The target is 2-polyprenyl-3-methyl-5-hydroxy-6-metoxy-1,4-benzoquinol methylase from Actinomycetes, possibly a single domain of it.

Target sequence: MPYWNTNVARHPGILRAVPAGCATALDVGCGDGLLVRKLAEAVPDVTGIDKSPEMVAQARSLSGDTFVEGDFLSADLGLYDFVCSVATIHHLDFEAALARMRDLLHPGGVVVVVGLARDASVTDWAATIAAAPVVRIVKTVRRARGPEGMPAMQPRMSYREVRTAAQRLLPGARYRRHVLRRYSLTWQKPA

Starting minibinder sequence: SETEEEMKEIEKAMAKLQAATSKLIEKLAKAGGEEAKEFVKFLKAYQKTQKKVVKEILEEMKEE

Predicted structure:
């Protein structure tokens, strides 16, 4: 049952980043498993992990893919050719989570993180204010549904802080700001 | 397709918003004065940013 929201808007870019011949993938913070189901169309072994028992139960009801209920930072997980996460990392210690995503990759594997960051500069705030009516129109027209992630938790890190930490932990990572108030990080682990 | 219809609806809604903003800019510019002139600058920049955001969203929707 596909649906759309501002997190789902990032799925096409994530799917395009899946490496050729990818055998294993992990979705960190999988929610009801929508992205897991999309990945499973191209990747034979897909795992979703989420700490919410309710989300995991729902995910299991919608497909036969592997779903782990647990805390990503402590769960017993394998290694993967592809790791992705959408709107989850700001609930975690960013550096610990990003380092673990890196460490769960096979050599040559790819990680994509889509996250939220705090508006810190005047430019960040101005962009948010200007985009707000556009975002509302888009959500209304597209009838935004499904889990978008969070109740009221505000991201602790600014866009600059995310970019700086990511360059240290994932040297050479590609950083992008997206218009629906998301950043993305894409990185391929050296072979 | 459903996505094409949604894109048309988004374009239509944004055109109405832009038109309303342009009418306000016109009234303020006609009224004159330094405060009105500064607010016109703000509204034009605001409009430009919104157009950029809409363009990027529509481009992303085409890739779906």
């Amino acid at each position: 049952m596909p649906y759309w929201n501002t997190n789902v808007a990032r799925h096409p870019g994530i799917l395009r980043a899946v490496p050729a011949g990818c055998a294993t993938a992990l979705d960190v913070g999988c929610g009801d498993g929508l992205l897991v189901r999309k990945l499973a169309e191209a990747v034979p072994d897909v795992t979703g992990i989420d700490k919410s028992p309710e989300m995991v139960a729902q995910a299991r009801s919608l497909s036969g893919d592997t779903f782990v209920e647990g805390d990503f930072l402590s769960a017993d997980l394998g290694l993967y050719d592809f790791v992705c996460s959408v709107a989850t990392i700001h609930h975690l210690d960013f550096e610990a989570a990003l380092a673990r995503m890196r460490d769960l990759l096979h050599p040559g594997g790819v990680v994509v993180v889509v996250g939220l960051a705090r508006d810190a500069s005047v430019t960040d705030w101005a962009a948010t204010i200007a985009a707000a009516p556009v975002v509302r129109i888009v959500k209304t027209v597209r009838r935004a549904r499904g889990p978008e992630g969070m109740p009221a938790m505000q991201p602790r890190m600014s866009y600059r802080e995310v970019r700086t930490a990511a360059q240290r932990l994932l040297p050479g990572a590609r950083y992008r700001r997206h218009v629906l108030r998301r950043y993305s990080l894409t990185w391929q682990k050296p072979a | 397709s459903e996505t094409e219809e949604e894109m048309k609806e988004i374009e239509k809604a944004m055109a109405k918003l832009q038109a309303a903003t342009s009418k306000l800019i016109e009234k303020l510019a006609k009224a004159g004065g330094e405060e009105a002139k500064e607010f016109v600058k703000f509204l034009k920049a605001y409009q430009k940013t919104q157009k950029k955001v809409v363009k990027e969203i529509l481009e992303e929707m085409k890739e779906e």

Every structure and verdict on binding here is a prediction from a computed interface, not a measurement.

## Candidate 1: position 50

Here the mutation of binder glutamine 50 to asparagine is examined, and it diminishes predicted binding. In the incumbent, the best design so far, Gln50 on helix 2 hydrogen bonds to the backbone of target Ala130 and packs against Ala130 and Val134. Asparagine keeps the amide but is a carbon shorter, so it may fall short of that backbone. The variant yields no reliable pose to check this against.

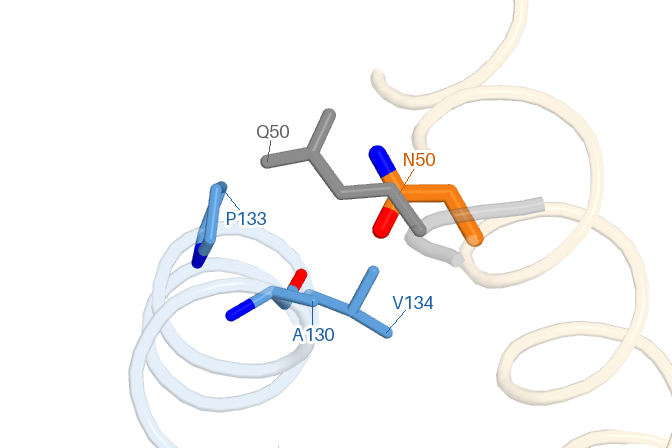
Glutamine 50 to asparagine near target Ala130, Pro133 and Val134, with the old side chain gray, the new one orange and target residues blue. The close-ups each come from a single predicted structure, whose polar contacts are dashed; only those that persist from model to model count as bonds in the text.

## Candidate 2: position 61

If methionine 61 to glutamate goes ahead, the incumbent is predicted to remain by far the better binder. Met61, late in helix 2, rests against target Arg142, while the glutamate variant cannot be placed with confidence. An acid might seem a natural partner for arginine, but binder Glu6 and Glu64 already form salt bridges with it. Another probably crowds in negative charge and sacrifices nonpolar packing.

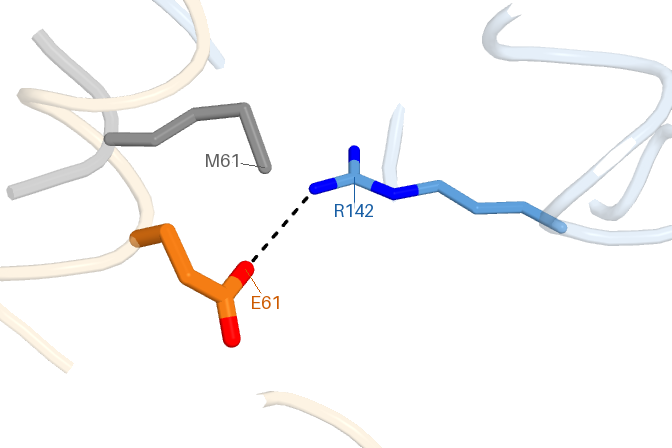
Methionine 61 to glutamate beside target Arg142.

## Candidate 3: position 61

Given methionine 61 to aspartate, predicted binding drops sharply. Again the packing on target Arg142 gives way to an uncertain pose. Aspartate is also a poor helix former, but the similar result with glutamate points to a shared cause, plausibly a charge replacing a flexible, nonpolar chain.

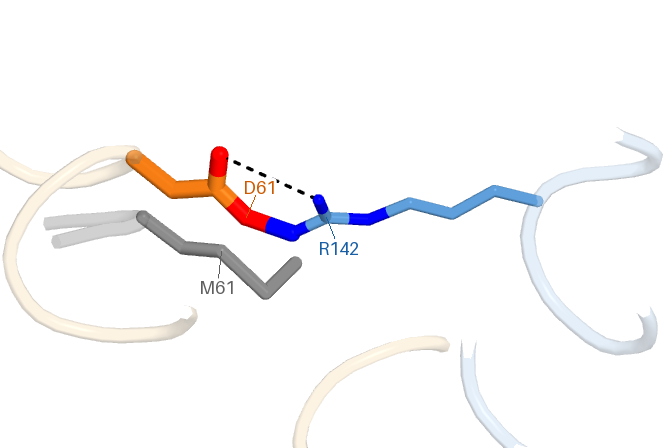
Methionine 61 to aspartate beside target Arg142.

## Candidate 4: position 50

The glutamine 50 to alanine variant is expected to bind much more weakly than the incumbent. A methyl group cannot make Gln50's hydrogen bond to target Ala130 and offers little surface to Val134. No dependable pose emerges, but the steeper loss than with asparagine suggests that both reach and an amide matter here.

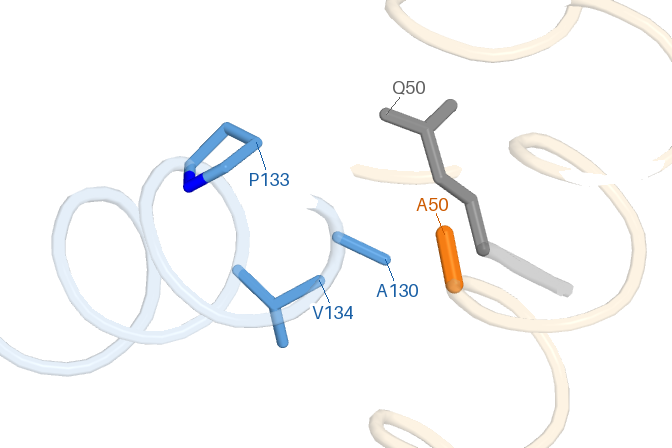
Glutamine 50 to alanine near target Ala130, Pro133 and Val134.

## Candidate 5: position 10

For isoleucine 10 to valine, the predicted binding outlook is negative. Both side chains, on helix 1, pack on target Val138 and Val141. Elsewhere, binder Met14 gains target Ile137 and binder Ile57 gains target Val134, while binder Glu6 and Gln50 lose their packing on target Arg142 and Ala130, respectively. The smaller side chain may fill this hydrophobic patch less well and let the helices shift.

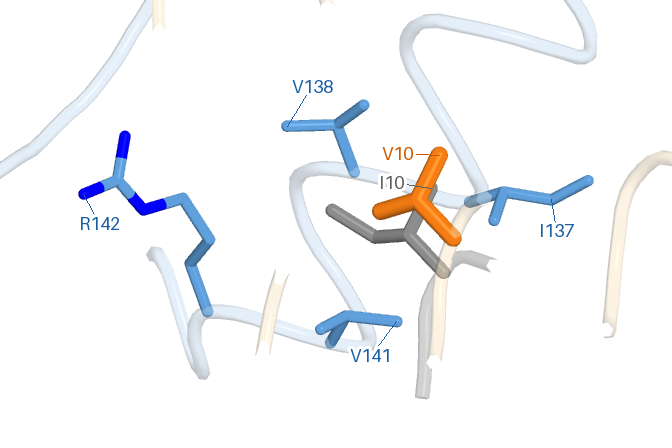
Isoleucine 10 to valine among target Ile137, Val138, Val141 and Arg142.

## Candidate 6: position 9

Changing glutamate 9 to valine diminishes modeled binding. Glu9, on helix 1, packs against target Val141, presumably through its methylene groups. Valine is more hydrophobic, but it is also shorter and less suited to a helix. Either could be responsible, and the variant's pose is too uncertain to decide.

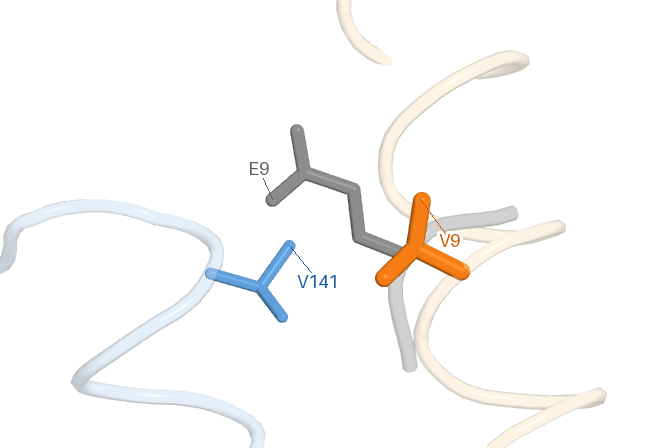
Glutamate 9 to valine beside target Val141.

## Candidate 7: position 49

With threonine 49 to glutamine in place, the incumbent is expected to stay the better binder. Thr49, on helix 2, packs on target Ala130, whereas the longer glutamine lies against Ala127 instead. Binder Leu17 also picks up target Pro133. These exchanges do not clearly explain the decline.

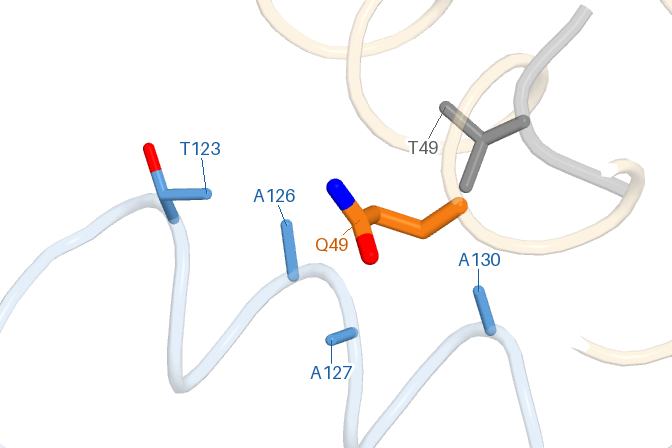
Threonine 49 to glutamine near target Thr123, Ala126, Ala127 and Ala130.

## Candidate 8: position 60

Predicted binding, given glutamate 60 to methionine, rises. Glu60, on helix 2, forms a salt bridge with target Arg10, while methionine packs on both Ala9 and Arg10. Binder Glu56 takes over the salt bridge and also meets target His178. Binder Thr49 adds target Ala127, although binder Ile57 leaves target Val179.

The likely benefit is that the design gains nonpolar packing while Arg10 still has an acidic partner. Met60 is carried forward into a new incumbent.

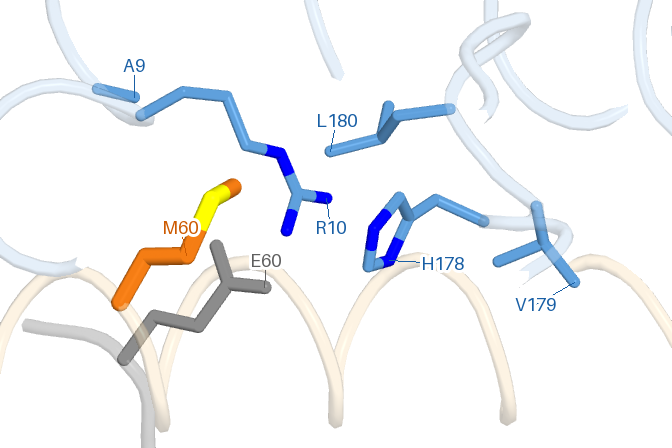
Glutamate 60 to methionine near target Ala9, Arg10, His178 and Val179.

## Candidate 9: position 28

The leucine 28 to alanine variant is predicted to bind on par with the incumbent. Neither side chain at this helix 1 position makes lasting contact with the target, so trimming it presumably leaves the interface alone. Leu28 stays.

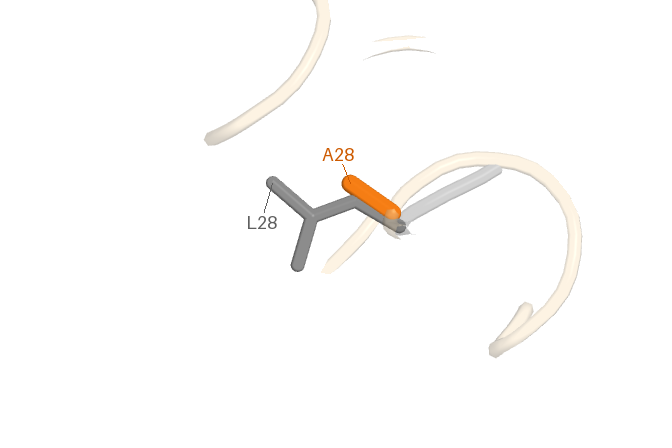
Leucine 28 to alanine, with the old binder laid onto the new pose and no target residue close enough to draw.

## Candidate 10: position 10

The computed outlook for isoleucine 10 to leucine is weaker binding. Leucine keeps target Val138 but trades Val141 for Ile137. It has the same volume as isoleucine and branches farther from the backbone. Taken with the valine result, this suggests that the patch prefers both the size and the shape of isoleucine.

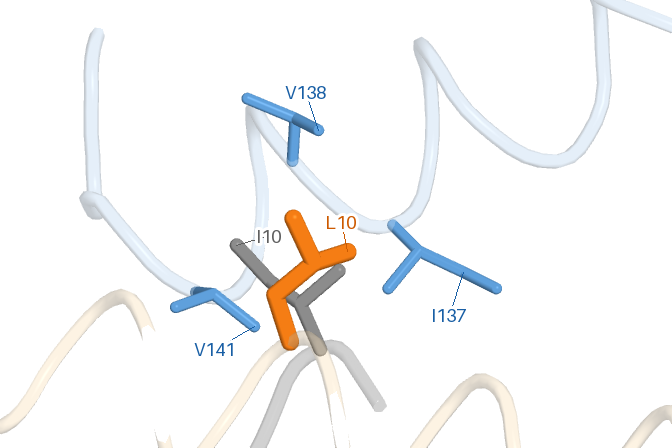
Isoleucine 10 to leucine among target Ile137, Val138 and Val141.

## Candidate 11: position 45

Here alanine 45 to leucine is examined, and it enhances predicted binding. Ala45, on helix 2, makes no consistent contact with the target, whereas leucine reaches target Ala126. A target alanine leaves room for a larger neighbor, and leucine probably extends the buried nonpolar surface while suiting the binder's helix. Leu45 joins Met60 in the incumbent.

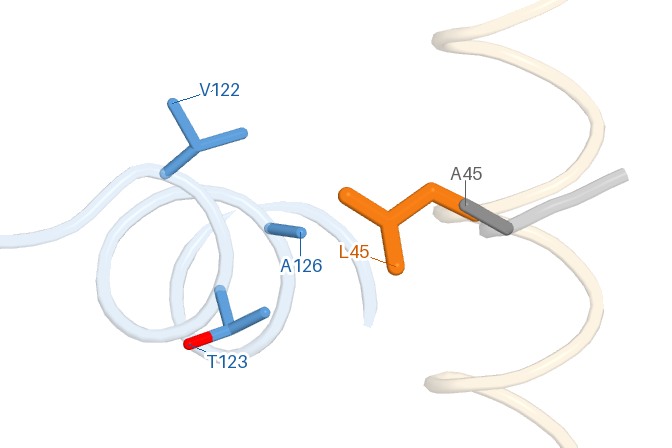
Alanine 45 to leucine near target Val122, Thr123 and Ala126.

## Candidate 12: position 60

If methionine 60 to glutamine goes ahead, the incumbent is predicted to be the better binder. Glutamine still touches target Ala9 but lacks methionine's packing on Arg10. Binder Glu56 also loses a hydrogen bond to the backbone of target Val179, and binder Ile57 loses target Leu180. Glutamate and glutamine both trail methionine at similar length, which suggests that its nonpolar character counts for more than simply removing a charge.

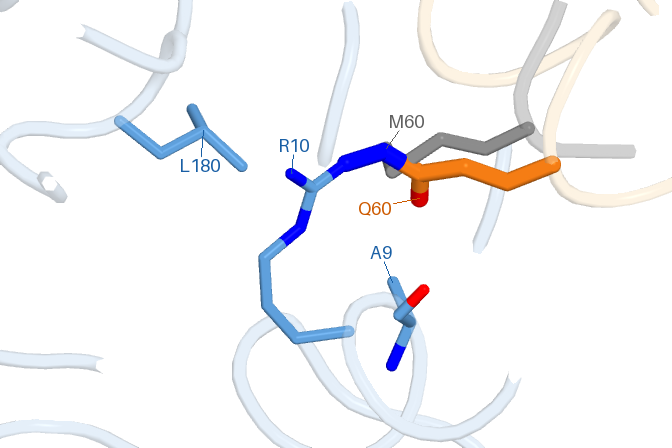
Methionine 60 to glutamine near target Ala9, Arg10 and Leu180.

## Candidate 13: position 45

Given leucine 45 to tryptophan, modeled binding drops. The indole packs on target Ala126, as leucine does, without finding another partner, and binder Leu17 comes away from target Pro133. The rigid ring may be too bulky to let the binder settle. With alanine also behind leucine, a medium-sized hydrophobic side chain looks the best fit.

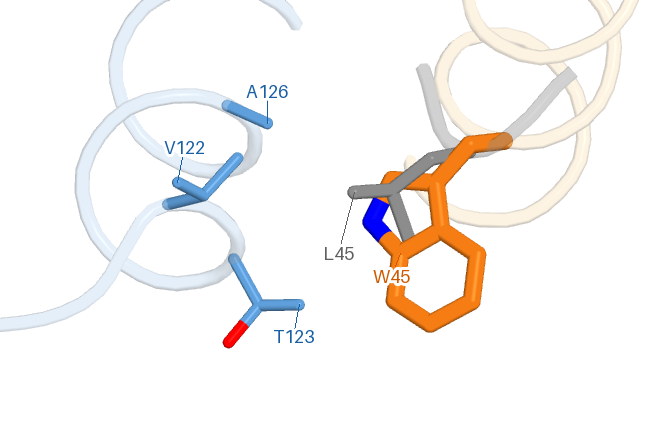
Leucine 45 to tryptophan near target Val122, Thr123 and Ala126.

## Candidate 14: position 49

The threonine 49 to glutamine variant, now built on Leu45 and Met60, is expected to bind more strongly than the incumbent. Threonine packs on target Ala127 and Ala130, while glutamine shifts to Ala126 and Ala127. Binder Leu45 gains target Val122 and binder Met60 gains target Trp4, although binder Ile57 gives up target Val138 and Leu180.

This same mutation lowers predicted binding in the starting design, so its value depends on context. Gln49 may cooperate with Leu45, a helical turn away, around target Ala126, but no candidate separates the influence of Leu45 from that of Met60. Gln49 is carried forward with both.

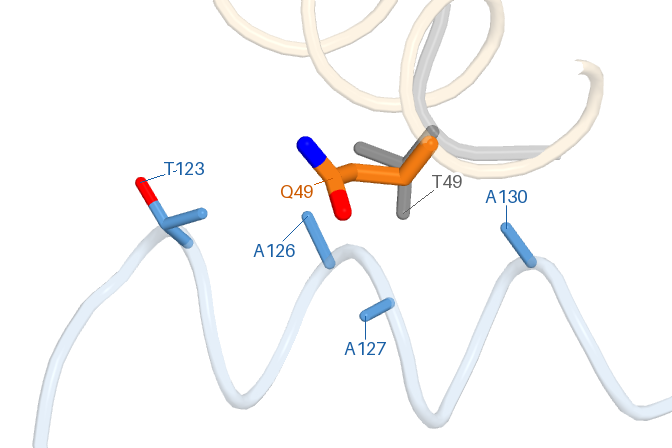
Threonine 49 to glutamine near target Thr123, Ala126, Ala127 and Ala130.

## Candidate 15: position 17

For leucine 17 to phenylalanine, the predicted binding outlook is neutral. Either side chain reaches from helix 1 to target Pro133, and the variant loses a hydrogen bond between binder Glu64 and target Trp4. Aromatic rings often stack well on proline, but this one brings no evident net benefit. Leu17 is retained.

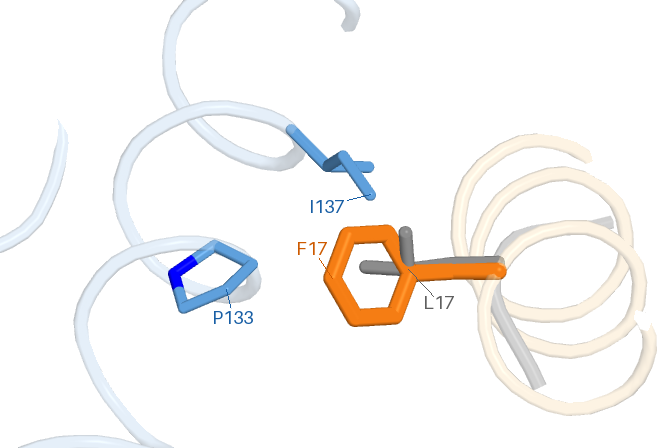
Leucine 17 to phenylalanine near target Pro133 and Ile137.

## Candidate 16: position 57

Changing isoleucine 57 to valine leaves predicted binding essentially unaffected. Ile57, on helix 2, packs on target Trp4, while valine meets Val138 instead. Binder Lys52 gains target Val179, and binder Glu56 gains a hydrogen bond to the backbone of target Leu180. In exchange, binder Leu45 loses target Thr123, and binder Met60 and Glu64 both lose Trp4. The gains and losses appear to cancel, and Ile57 stays.

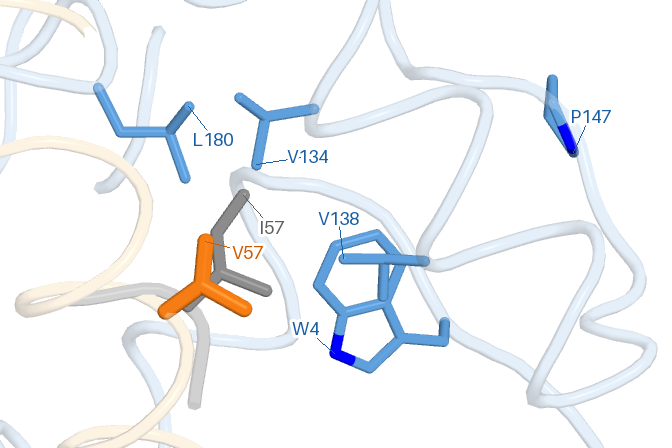
Isoleucine 57 to valine near target Trp4, Val134, Val138 and Leu180.

## Candidate 17: position 56

With glutamate 56 to tyrosine, the incumbent is expected to be much the better binder. Glu56, on helix 2, forms a salt bridge with target Arg10, packs on the strand residues His178 and Val179, and hydrogen bonds to the Val179 backbone. Tyrosine keeps only the Val179 packing and finds a hydrogen bond to the backbone of target Thr6.

Binder Ile57 regains target Val138, but binder Gln50 loses its packing on target Ala130 and binder Glu63 loses its salt bridge to target Arg16. With methionine at position 60, Arg10 has no acid left there to fall back on, which probably contributes to the large loss.

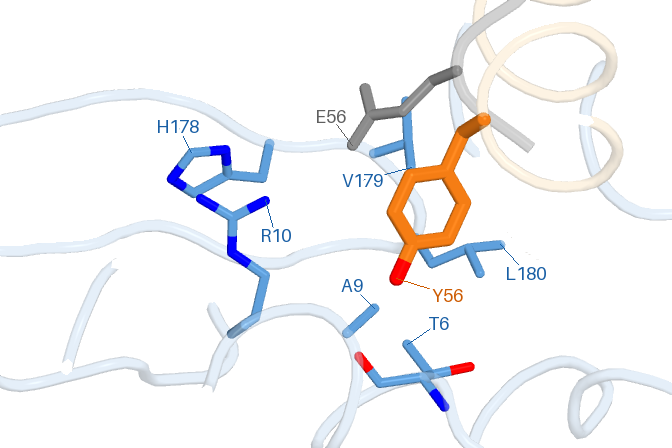
Glutamate 56 to tyrosine near target Thr6, Arg10, His178 and Val179.

## Candidate 18: position 13

Predicted binding, given alanine 13 to leucine, stays level. Both side chains pack from helix 1 on target Ile137, and leucine finds no further partner. Alanine apparently covers what is available here, and it is kept.

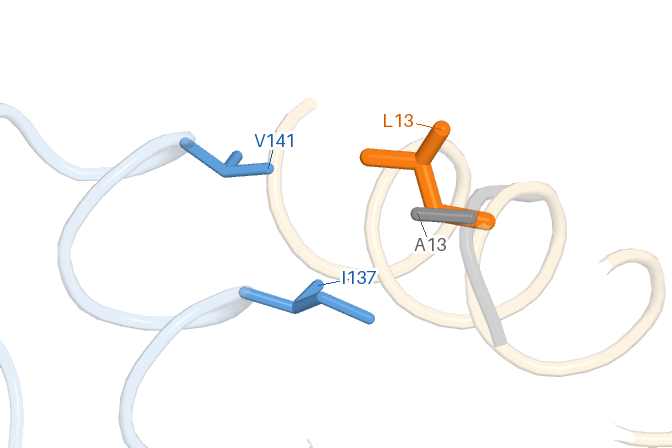
Alanine 13 to leucine near target Ile137 and Val141.

## What this target favors

The best design overall is candidate 14, which combines glutamate 60 to methionine, alanine 45 to leucine and threonine 49 to glutamine. It is predicted to bind far better than the starting design, and its interface is modeled with confidence.

Final sequence: SETEEEMKEIEKAMAKLQAATSKLIEKLAKAGGEEAKEFVKFLKLYQKQQKKVVKEILEMMKEE

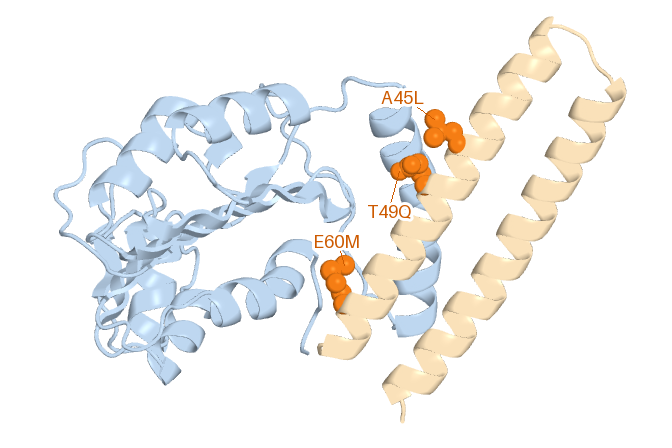
The whole final complex, with the target pale blue, the binder pale orange and the side chains that differ from the start as orange spheres.

The predictions favor close-fitting cover for the target's largely hydrophobic helical surface from Val122 to Val141. On binder helix 1, that means isoleucine at position 10 against target Ile137, Val138 and Val141, with glutamate preferred to valine at position 9. On helix 2, it means leucine at 45 over target Val122, Thr123 and Ala126, and glutamine at 50 to reach the Ala130 backbone. Glutamine at 49 is favored in the design that already has Leu45 and Met60.

Around the target's arginines, the predictions favor a mix of acids and nonpolar packing. Binder Glu56 pairs with target Arg10 and grips the Val179 strand, while Met60 covers target Trp4 and Ala9. Binder Met61 lies against target Arg142, whose charge is met by binder Glu6 and Glu64. Binder Glu2 and Glu6 also pair with target Arg145, and binder Glu63 with target Arg16, though no candidate mutates those acids.

Binder positions 13, 17, 28 and 57 tolerate the substitutions tried, without predicted gain. The computed results argue most strongly against an acid at 61, alanine at 50 and tyrosine at 56. They also disfavor asparagine at 50, valine or leucine at 10, a polar side chain in place of Met60, and the bulk of tryptophan at 45.